The target was coenzyme PQQ synthesis protein D (PqqD) from Paracoccus: MKKDGGYVWIDPDLMQQLIETRDPLYAVGFIVLASYVDDRGRVSCKKAIDGLVAAFSEIDEMQAKALLARFVEAGLATVDDQTIILPGCGTAFIPNQKHKAPGSSSRK

The starting binder was a nanobody, numbered here sequentially along its chain: EVQLVESGGGLVQAGGSLRLSCAASGSTSDTDLIGWYRQAPGKQRVVVASIDDDGTLSYSNSVKGRFTISRDNAKNTVYLQMNSLKPEDTAVYYCWLLTYNLTDYWGQGTQVTVSS

A model of the two together, with the target as the first chain:
């Protein structure tokens, strides 16, 4: 997940679609998934599954896979060679103003 | 393609038992999970139980201890043993199969009705 001057973007029509389901696990689950994608909306299946399990204490890996399948069925995601693609979202890095002190604000 | 055919639904009194079967046929070599969803009247379909190709099991909290999923690999068939049935278990039960690329397949559904 990005935390250093970045953001996640989601297509407004997609956001409205998620809200209209009235399903908090589905909608929040999609937002969690979107927080892991790169700038082209891609995330590995393993990272997606691990991220969902980490975000929701009451679901296991098989239930996370079931949720991902709902996104694929709905056309919100596609899968290519163990990589999930979310065409309606991605991440972007916003450049931060840097401090001049060596090593004082290093991030991993 | 994958075809899923459920059987074993019906009417049963509360406290009773029922066993559902799902026969899978077609191109099933890519199967990651197979299991069961249910949809109660006026509600969304929710996952009930699943089993992966290693035999690992998953159950929703509402059915743990009462339902048992099992698999007969030789017959490519999955079973759901439902014990201690309650009126809130009344639903259409769907067999569900998930491939490793996250494409899934559904049966036609079988009605389970639990009377008080």
């Amino acid at each position: 997940m990005k935390k250093d001057g970045g953001y996640v973007w989601i297509d407004p029509d997609l956001m409205q679609q998620l809200i209209e389901t009235r399903d908090p696990l589905y909608a929040v689950g999609f937002i969690v998934l979107a927080s892991y994608v790169d700038d082209r909306g891609r995330v590995s299946c393993k990272k997606a599954i691990d991220g969902l399990v980490a975000a929701f204490s009451e679901i296991d890996e098989m239930q996370a896979k079931a949720l991902l399948a709902r996104f694929v069925e709905a056309g919100l995601a596609t899968v290519d060679d163990q990589t999930i693609i979310l065409p309606g979202c991605g991440t972007a890095f916003i450049p931060n103003q840097k401090h001049k002190a060596p090593g004082s604000s290093s991030r991993k | 393609e994958v075809q899923l055919v459920e059987s074993g639904g019906g009417l049963v009194q509360a406290g009773g038992s029922l066993r559902l079967s799902c026969a899978a046929s077609g191109s099933t070599s890519d199967t990651d999970l197979i299991g069961w969803y249910r949809q109660a009247p006026g509600k969304q379909r929710v996952v009930v139980a699943s089993i992966d190709d290693d035999g690992t099991l998953s159950y929703s909290n509402s059915v743990k201890g009462r339902f048992t999923i099992s698999r007969d690999n030789a017959k490519n068939t999955v079973y759901l043993q439902m014990n201690s049935l309650k009126p809130e278990d009344t639903a259409v039960y769907y067999c569900w199969l998930l491939t490793y690329n996250l494409t899934d397949y559904w049966g036609q559904g079988t009605q389970v009705t639990v009377s008080s």

The site centred on the target's helical stretch from Glu61 to Glu73 and the nearby strand residues Val79 and Asp80. The binder's Leu33, Asp52, Thr56 and Ser58 gathered around target Met62, its Asp32 formed a salt bridge with Lys65, and its Tyr37 and Asp104 engaged Arg70. In CDR3, Trp96 lay against target Ala66, Leu98 against Lys65, and Leu102 against Leu68, Val72, Val79 and Ile84.

All structures and binding effects described here were computational predictions, with no experimental measurement. Each candidate was built from and compared with the best design so far, called the reference.

## Candidate 1

Changing serine 50 to alanine, tyrosine 59 to glutamine and aspartate 104 to tyrosine underperformed in silico. No reliable pose emerged. The two CDR2 residues had only grazed the target, whereas Asp104 had paired with target Arg70 through a charge that tyrosine lacks. The individual effects could not be separated.

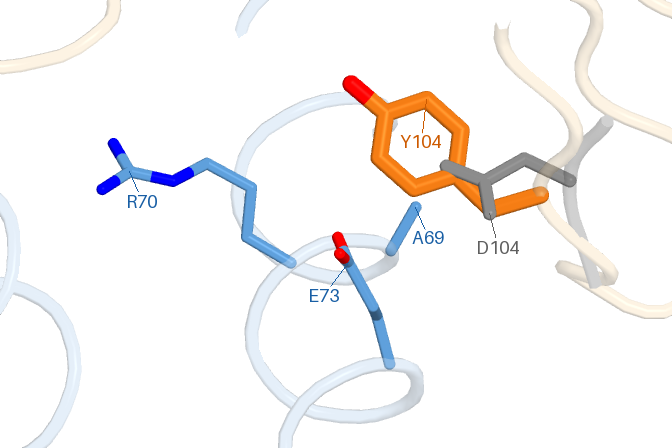
Aspartate 104 to tyrosine, with the old side chain gray, the new one orange and target Ala69, Arg70 and Glu73 blue. Each close-up shows one of several predicted models, with close polar atoms joined by dashes; the description keeps to bonds found in a majority of the models.

## Candidate 2

Substituting leucine 102 to tyrosine was predicted to weaken binding. The ring kept target Leu68 and Val79 and reached Cys45 and Lys65, but gave up Val72 and Ile84. In this background, the new contacts apparently did not repay the lost hydrophobic packing.

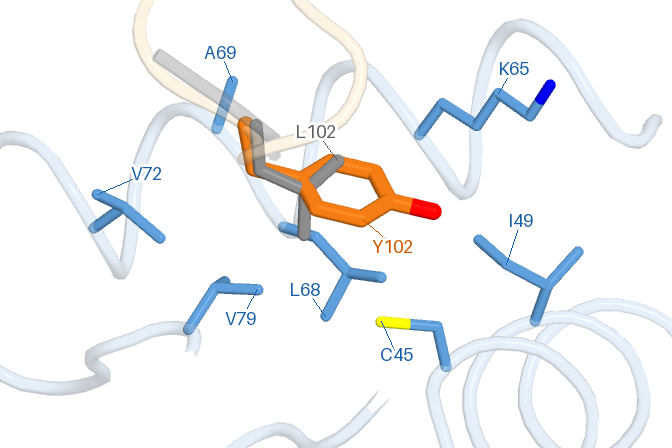
Leucine 102 to tyrosine near target Cys45, Lys65, Leu68, Val72 and Val79.

## Candidate 3

With serine 50 to glycine in CDR2, the modelled interaction got stronger. Both residues only brushed target Met62, but the binder's framework Val47 now packed against Met62 and Ala66, while its Thr56 lost contact. Removing the side chain may have let the target helix settle against the framework. This became the reference.

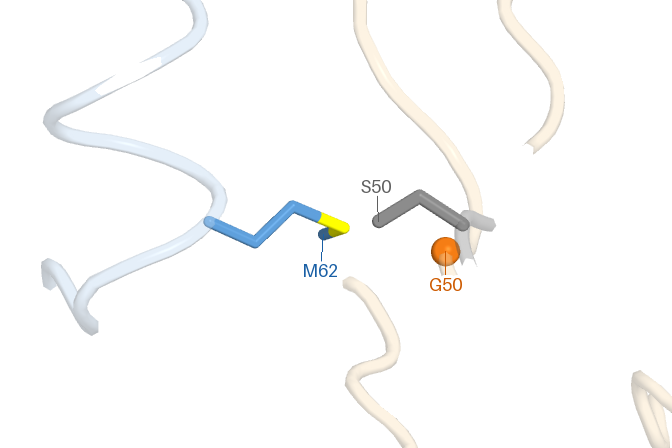
Serine 50 to glycine beside target Met62.

## Candidate 4

Serine 29 to valine, together with glycine 50 to serine, came out far behind in the prediction. Position 29 in CDR1 made no stable contact in either form. Ser50 pressed on target Met62, and the binder's Val47 left Ala66. These small shifts did not explain so large a decline.

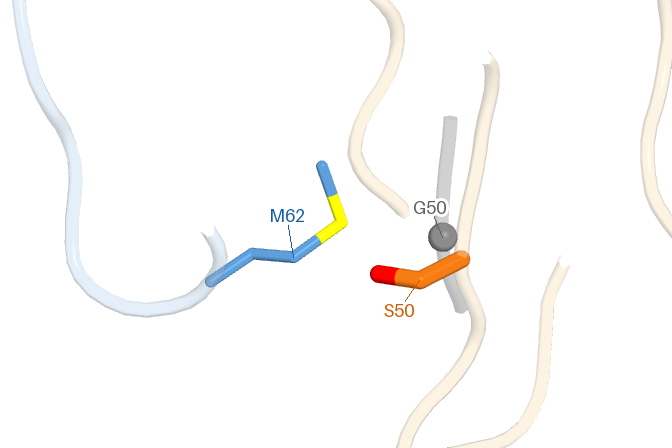
Glycine 50 to serine beside target Met62.

## Candidate 5

The combination of aspartate 32 to glutamate, tyrosine 100 to aspartate and leucine 102 to tyrosine outperformed the reference in silico. The longer Glu32 preserved the salt bridge to target Lys65, and Asp100 grazed Val79, where tyrosine had made no lasting contact. Tyr102 again lay against Cys45, Lys65, Leu68 and Val79. Since it had underperformed alone, its value may have depended on the other substitutions or on Gly50. All three were carried forward.

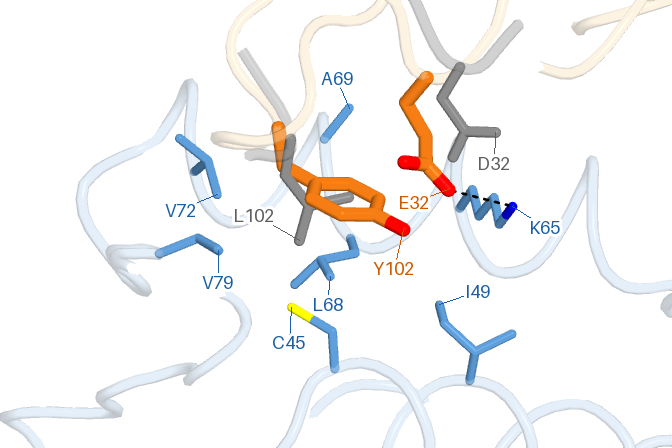
Leucine 102 to tyrosine and aspartate 32 to glutamate, with target Cys45, Lys65, Leu68 and Val79.

## Candidate 6

Glycine 50 to histidine, leucine 98 to proline and tyrosine 102 to glycine were together expected to hurt greatly. The complex could not be modelled with confidence. Leu98 and Tyr102 had both covered target Lys65, so their replacement probably stripped packing from CDR3. Proline also restricts the backbone, and histidine may have crowded target Met62.

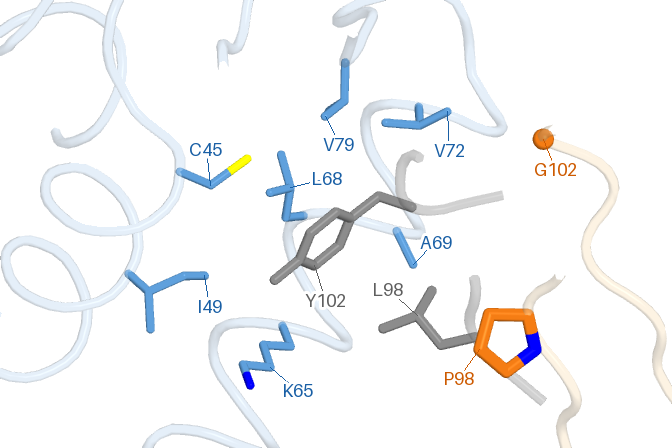
Tyrosine 102 to glycine and leucine 98 to proline, overlaid on the reference pose near target Lys65, Leu68 and Val79.

## Candidate 7

The modelled interaction got weaker with threonine 103 to alanine. Only a glancing contact with target Val72 was lost directly, but the binder's Tyr37 and Asp104 also released Arg70, and its Val47 left Ala66. The branched threonine may have helped hold CDR3 in position.

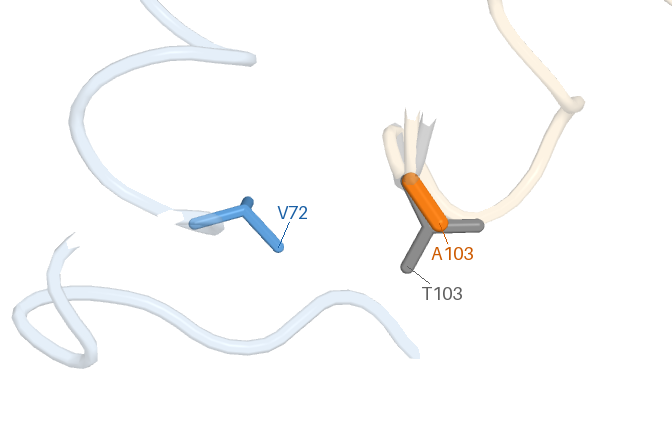
Threonine 103 to alanine near target Val72.

## Candidate 8

In CDR1, glutamate 32 to serine with leucine 33 to phenylalanine was predicted to weaken binding sharply. Short, uncharged Ser32 lost the salt bridge to target Lys65, while Phe33 kept Met62 but no longer reached Lys65. Loosening both holds on that lysine was a plausible cause, though neither substitution was tested alone.

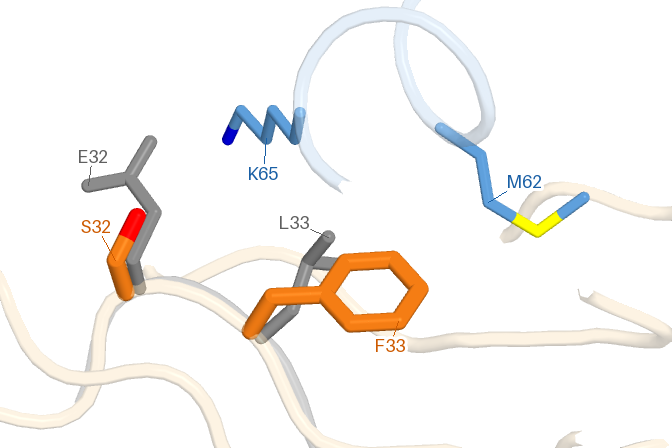
Leucine 33 to phenylalanine and glutamate 32 to serine, with target Met62 and Lys65.

## Candidate 9

A candidate carrying glycine 50 to arginine, tyrosine 102 to methionine and aspartate 104 to glutamine underperformed badly in silico. It had no dependable pose. The substitutions removed an aromatic ring and the charge facing target Arg70, and put a long, charged side chain near hydrophobic Met62. Any of these could have contributed.

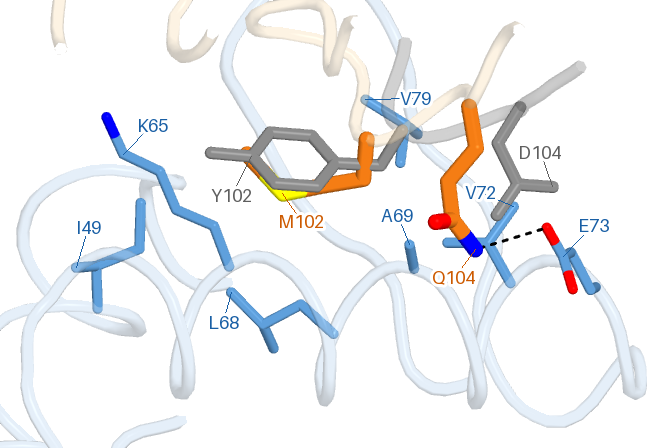
Tyrosine 102 to methionine and aspartate 104 to glutamine, with target Lys65, Leu68, Glu73 and Val79.

## Candidate 10

Pairing glycine 50 to isoleucine with tyrosine 102 to methionine came out behind in the prediction. Ile50 packed on target Met62, as did the binder's Asp52 and Thr56, but its Val47 lost both Met62 and Ala66. Met102 kept target Leu68 and Val79, exchanging Cys45 and Lys65 for Ala69. Extra CDR2 packing apparently did not offset the losses.

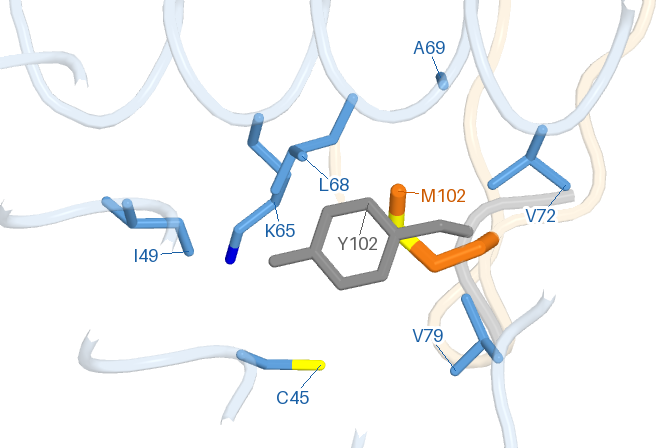
Tyrosine 102 to methionine near target Cys45, Lys65, Leu68, Ala69 and Val79.

## Candidate 11

Asparagine 101 to arginine, made with aspartate 104 to serine, was predicted to strengthen binding. Asn101 had only skimmed target Val72 and Val79, whereas the long, positive arginine formed a salt bridge with Asp80. Ser104 merely grazed target Ala69, and neither it nor the binder's Tyr37 bonded to Arg70. The new charge pair may have outweighed those losses, although its effect was not isolated. Both substitutions entered the reference.

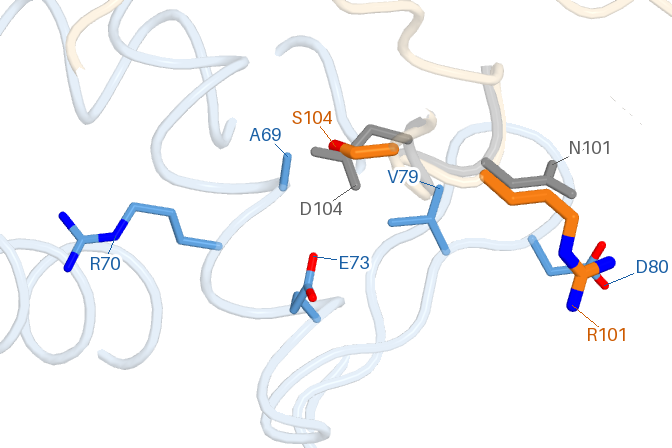
Asparagine 101 to arginine and aspartate 104 to serine, with target Ala69, Arg70, Val79 and Asp80.

## Candidate 12

Glycine 50 to serine, on its own, left the modelled interaction about the same. Ser50 packed against target Met62 while the binder's Leu33 withdrew, perhaps an even exchange. Glycine was kept, but its earlier advantage evidently depended on the background. The result also cast suspicion on Val29 in candidate 4.

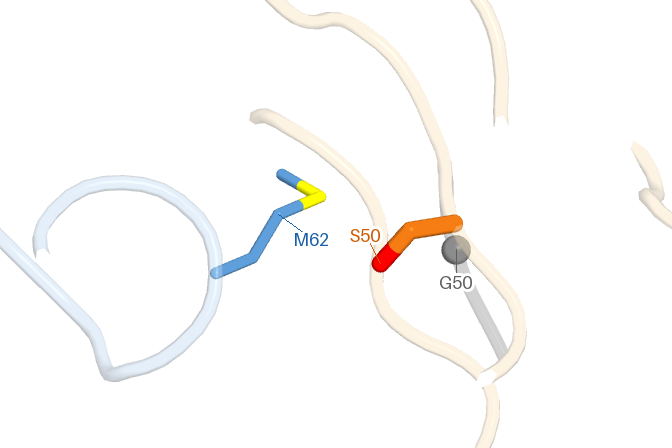
Glycine 50 to serine next to target Met62.

## Candidate 13

Taken alone, tyrosine 102 to methionine was expected to hurt. Methionine still met target Leu68 and Val79 but missed Lys65. A broad ring probably spanned the hydrophobic patch and the lysine's carbon chain better than a thin, flexible side chain could.

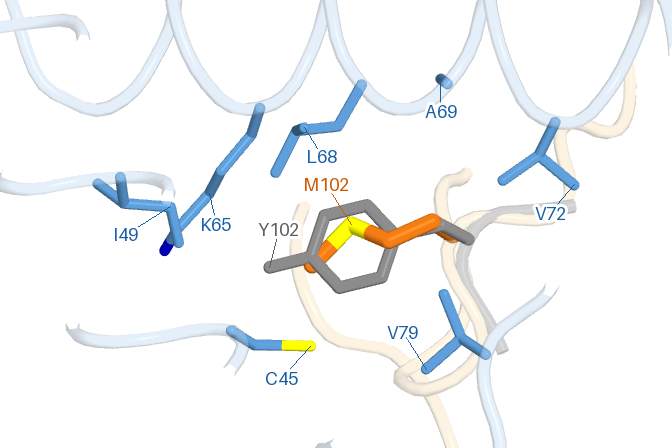
Tyrosine 102 to methionine with target Lys65, Leu68 and Val79.

## Candidate 14

Tyrosine 59 to phenylalanine came out level in the prediction. Either ring made only marginal contact with target Asp60 and Met62, suggesting that the hydroxyl group contributed little. The reference retained tyrosine.

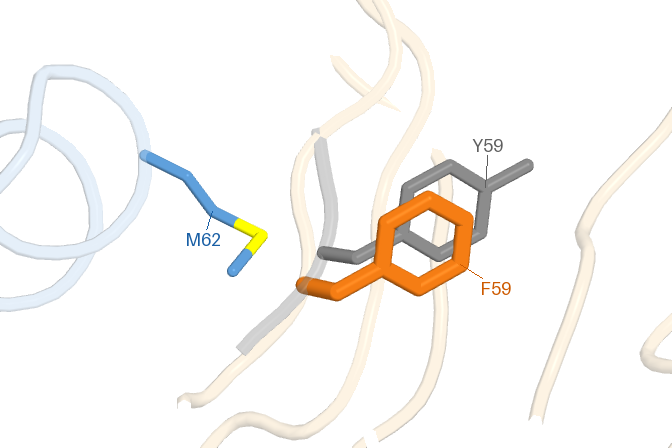
Tyrosine 59 to phenylalanine near target Met62.

## Candidate 15

Predicted binding was essentially unchanged by aspartate 52 to methionine. The substitution removed a negative charge close to target Glu61 and added packing on Glu61 and Met62, while the binder's Ser58 regained a hydrogen bond to Asp60. These favorable-looking contacts did not explain the flat result, and Asp52 stayed.

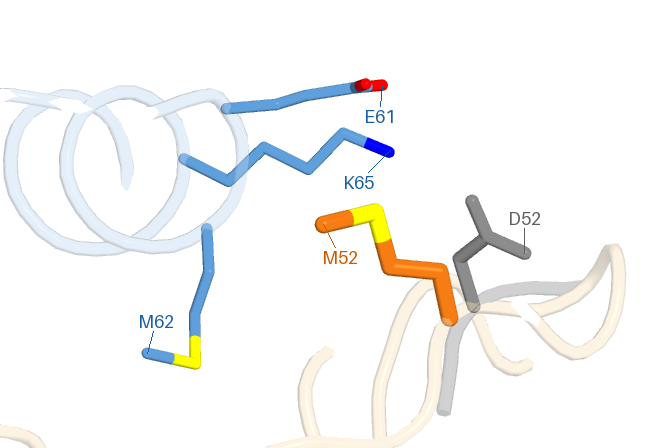
Aspartate 52 to methionine with target Glu61, Met62 and Lys65.

## Candidate 16

Combining glycine 50 to serine with tyrosine 59 to phenylalanine performed on a par with the reference in silico. Ser50 again replaced the binder's Leu33 against target Met62, and Phe59 stayed peripheral. Two individually neutral substitutions remained neutral together, and neither was adopted.

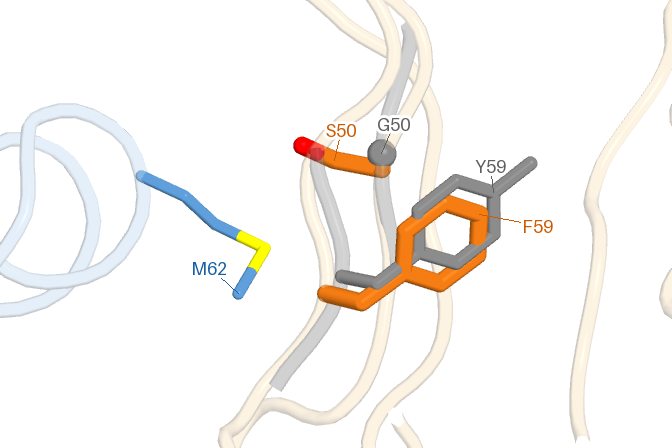
Tyrosine 59 to phenylalanine and glycine 50 to serine near target Met62.

## Candidate 17

After tyrosine 59 to lysine and serine 104 to glycine, the modelled interaction got much weaker. Lys59 only brushed target Asp60, forming no salt bridge, and Gly104 lost the light contact with Ala69. Such minor changes did not account for the decline. The ring may have supported the nanobody's fold, or glycine may have loosened CDR3.

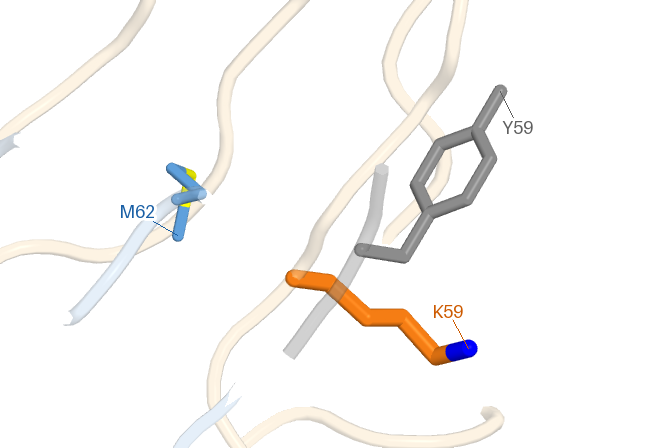
Tyrosine 59 to lysine near target Met62.

## Candidate 18

Tyrosine 102 to phenylalanine with serine 104 to alanine came out far behind in the prediction. Phe102 kept target Lys65, Leu68 and Val79 and added Cys45, while Ala104 had no persistent contact, so the contacts offered little explanation. Each substitution removed a hydroxyl group. Ser104 had also been replaced in candidate 17, hinting that it mattered more than its contacts implied.

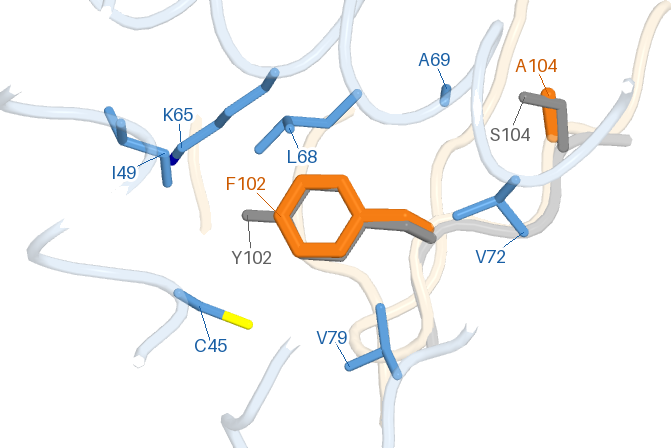
Tyrosine 102 to phenylalanine and serine 104 to alanine, with target Cys45, Lys65, Leu68, Ala69 and Val79.

## The final design

Candidate 11 was the best overall, with a confidently modelled interface and predicted binding far stronger than at the start. It carried Glu32, Gly50, Asp100, Arg101, Tyr102 and Ser104.

Its sequence was: EVQLVESGGGLVQAGGSLRLSCAASGSTSDTELIGWYRQAPGKQRVVVAGIDDDGTLSYSNSVKGRFTISRDNAKNTVYLQMNSLKPEDTAVYYCWLLTDRYTSYWGQGTQVTVSS

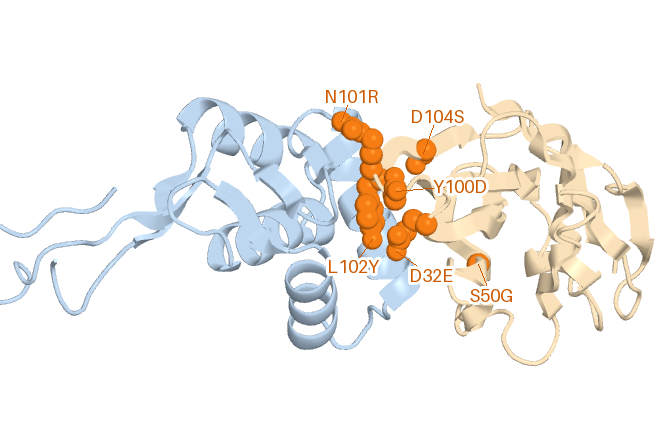
The final complex, with the target pale blue, the binder pale orange and side chains differing from the start as orange spheres.

## What the target wanted

The predictions favored hydrophobic cover along the target helix, supported by two salt bridges. The binder's Leu33, Val47 and Ser58 surrounded target Met62, Trp96 covered Ala66, and Leu98 lay across Lys65 and Ala69. An acid at binder position 32 paired with target Lys65, and arginine at 101 with Asp80, while bonds to Arg70 proved dispensable. At binder position 102, tyrosine spanned target Lys65, Leu68 and Val79 and outperformed methionine, although it had trailed leucine in the starting background.

The favored binder also had glycine or serine at 50, an aromatic ring at 59, threonine at 103 and serine at 104, whereas position 52 accepted aspartate or methionine. The predictions argued against trimming Thr103 or replacing Tyr102 with methionine. Less certainly, since these changes came only in combinations, they discouraged bulk at 50, loss of the acid at 32, proline at 98, and glycine or alanine at 104.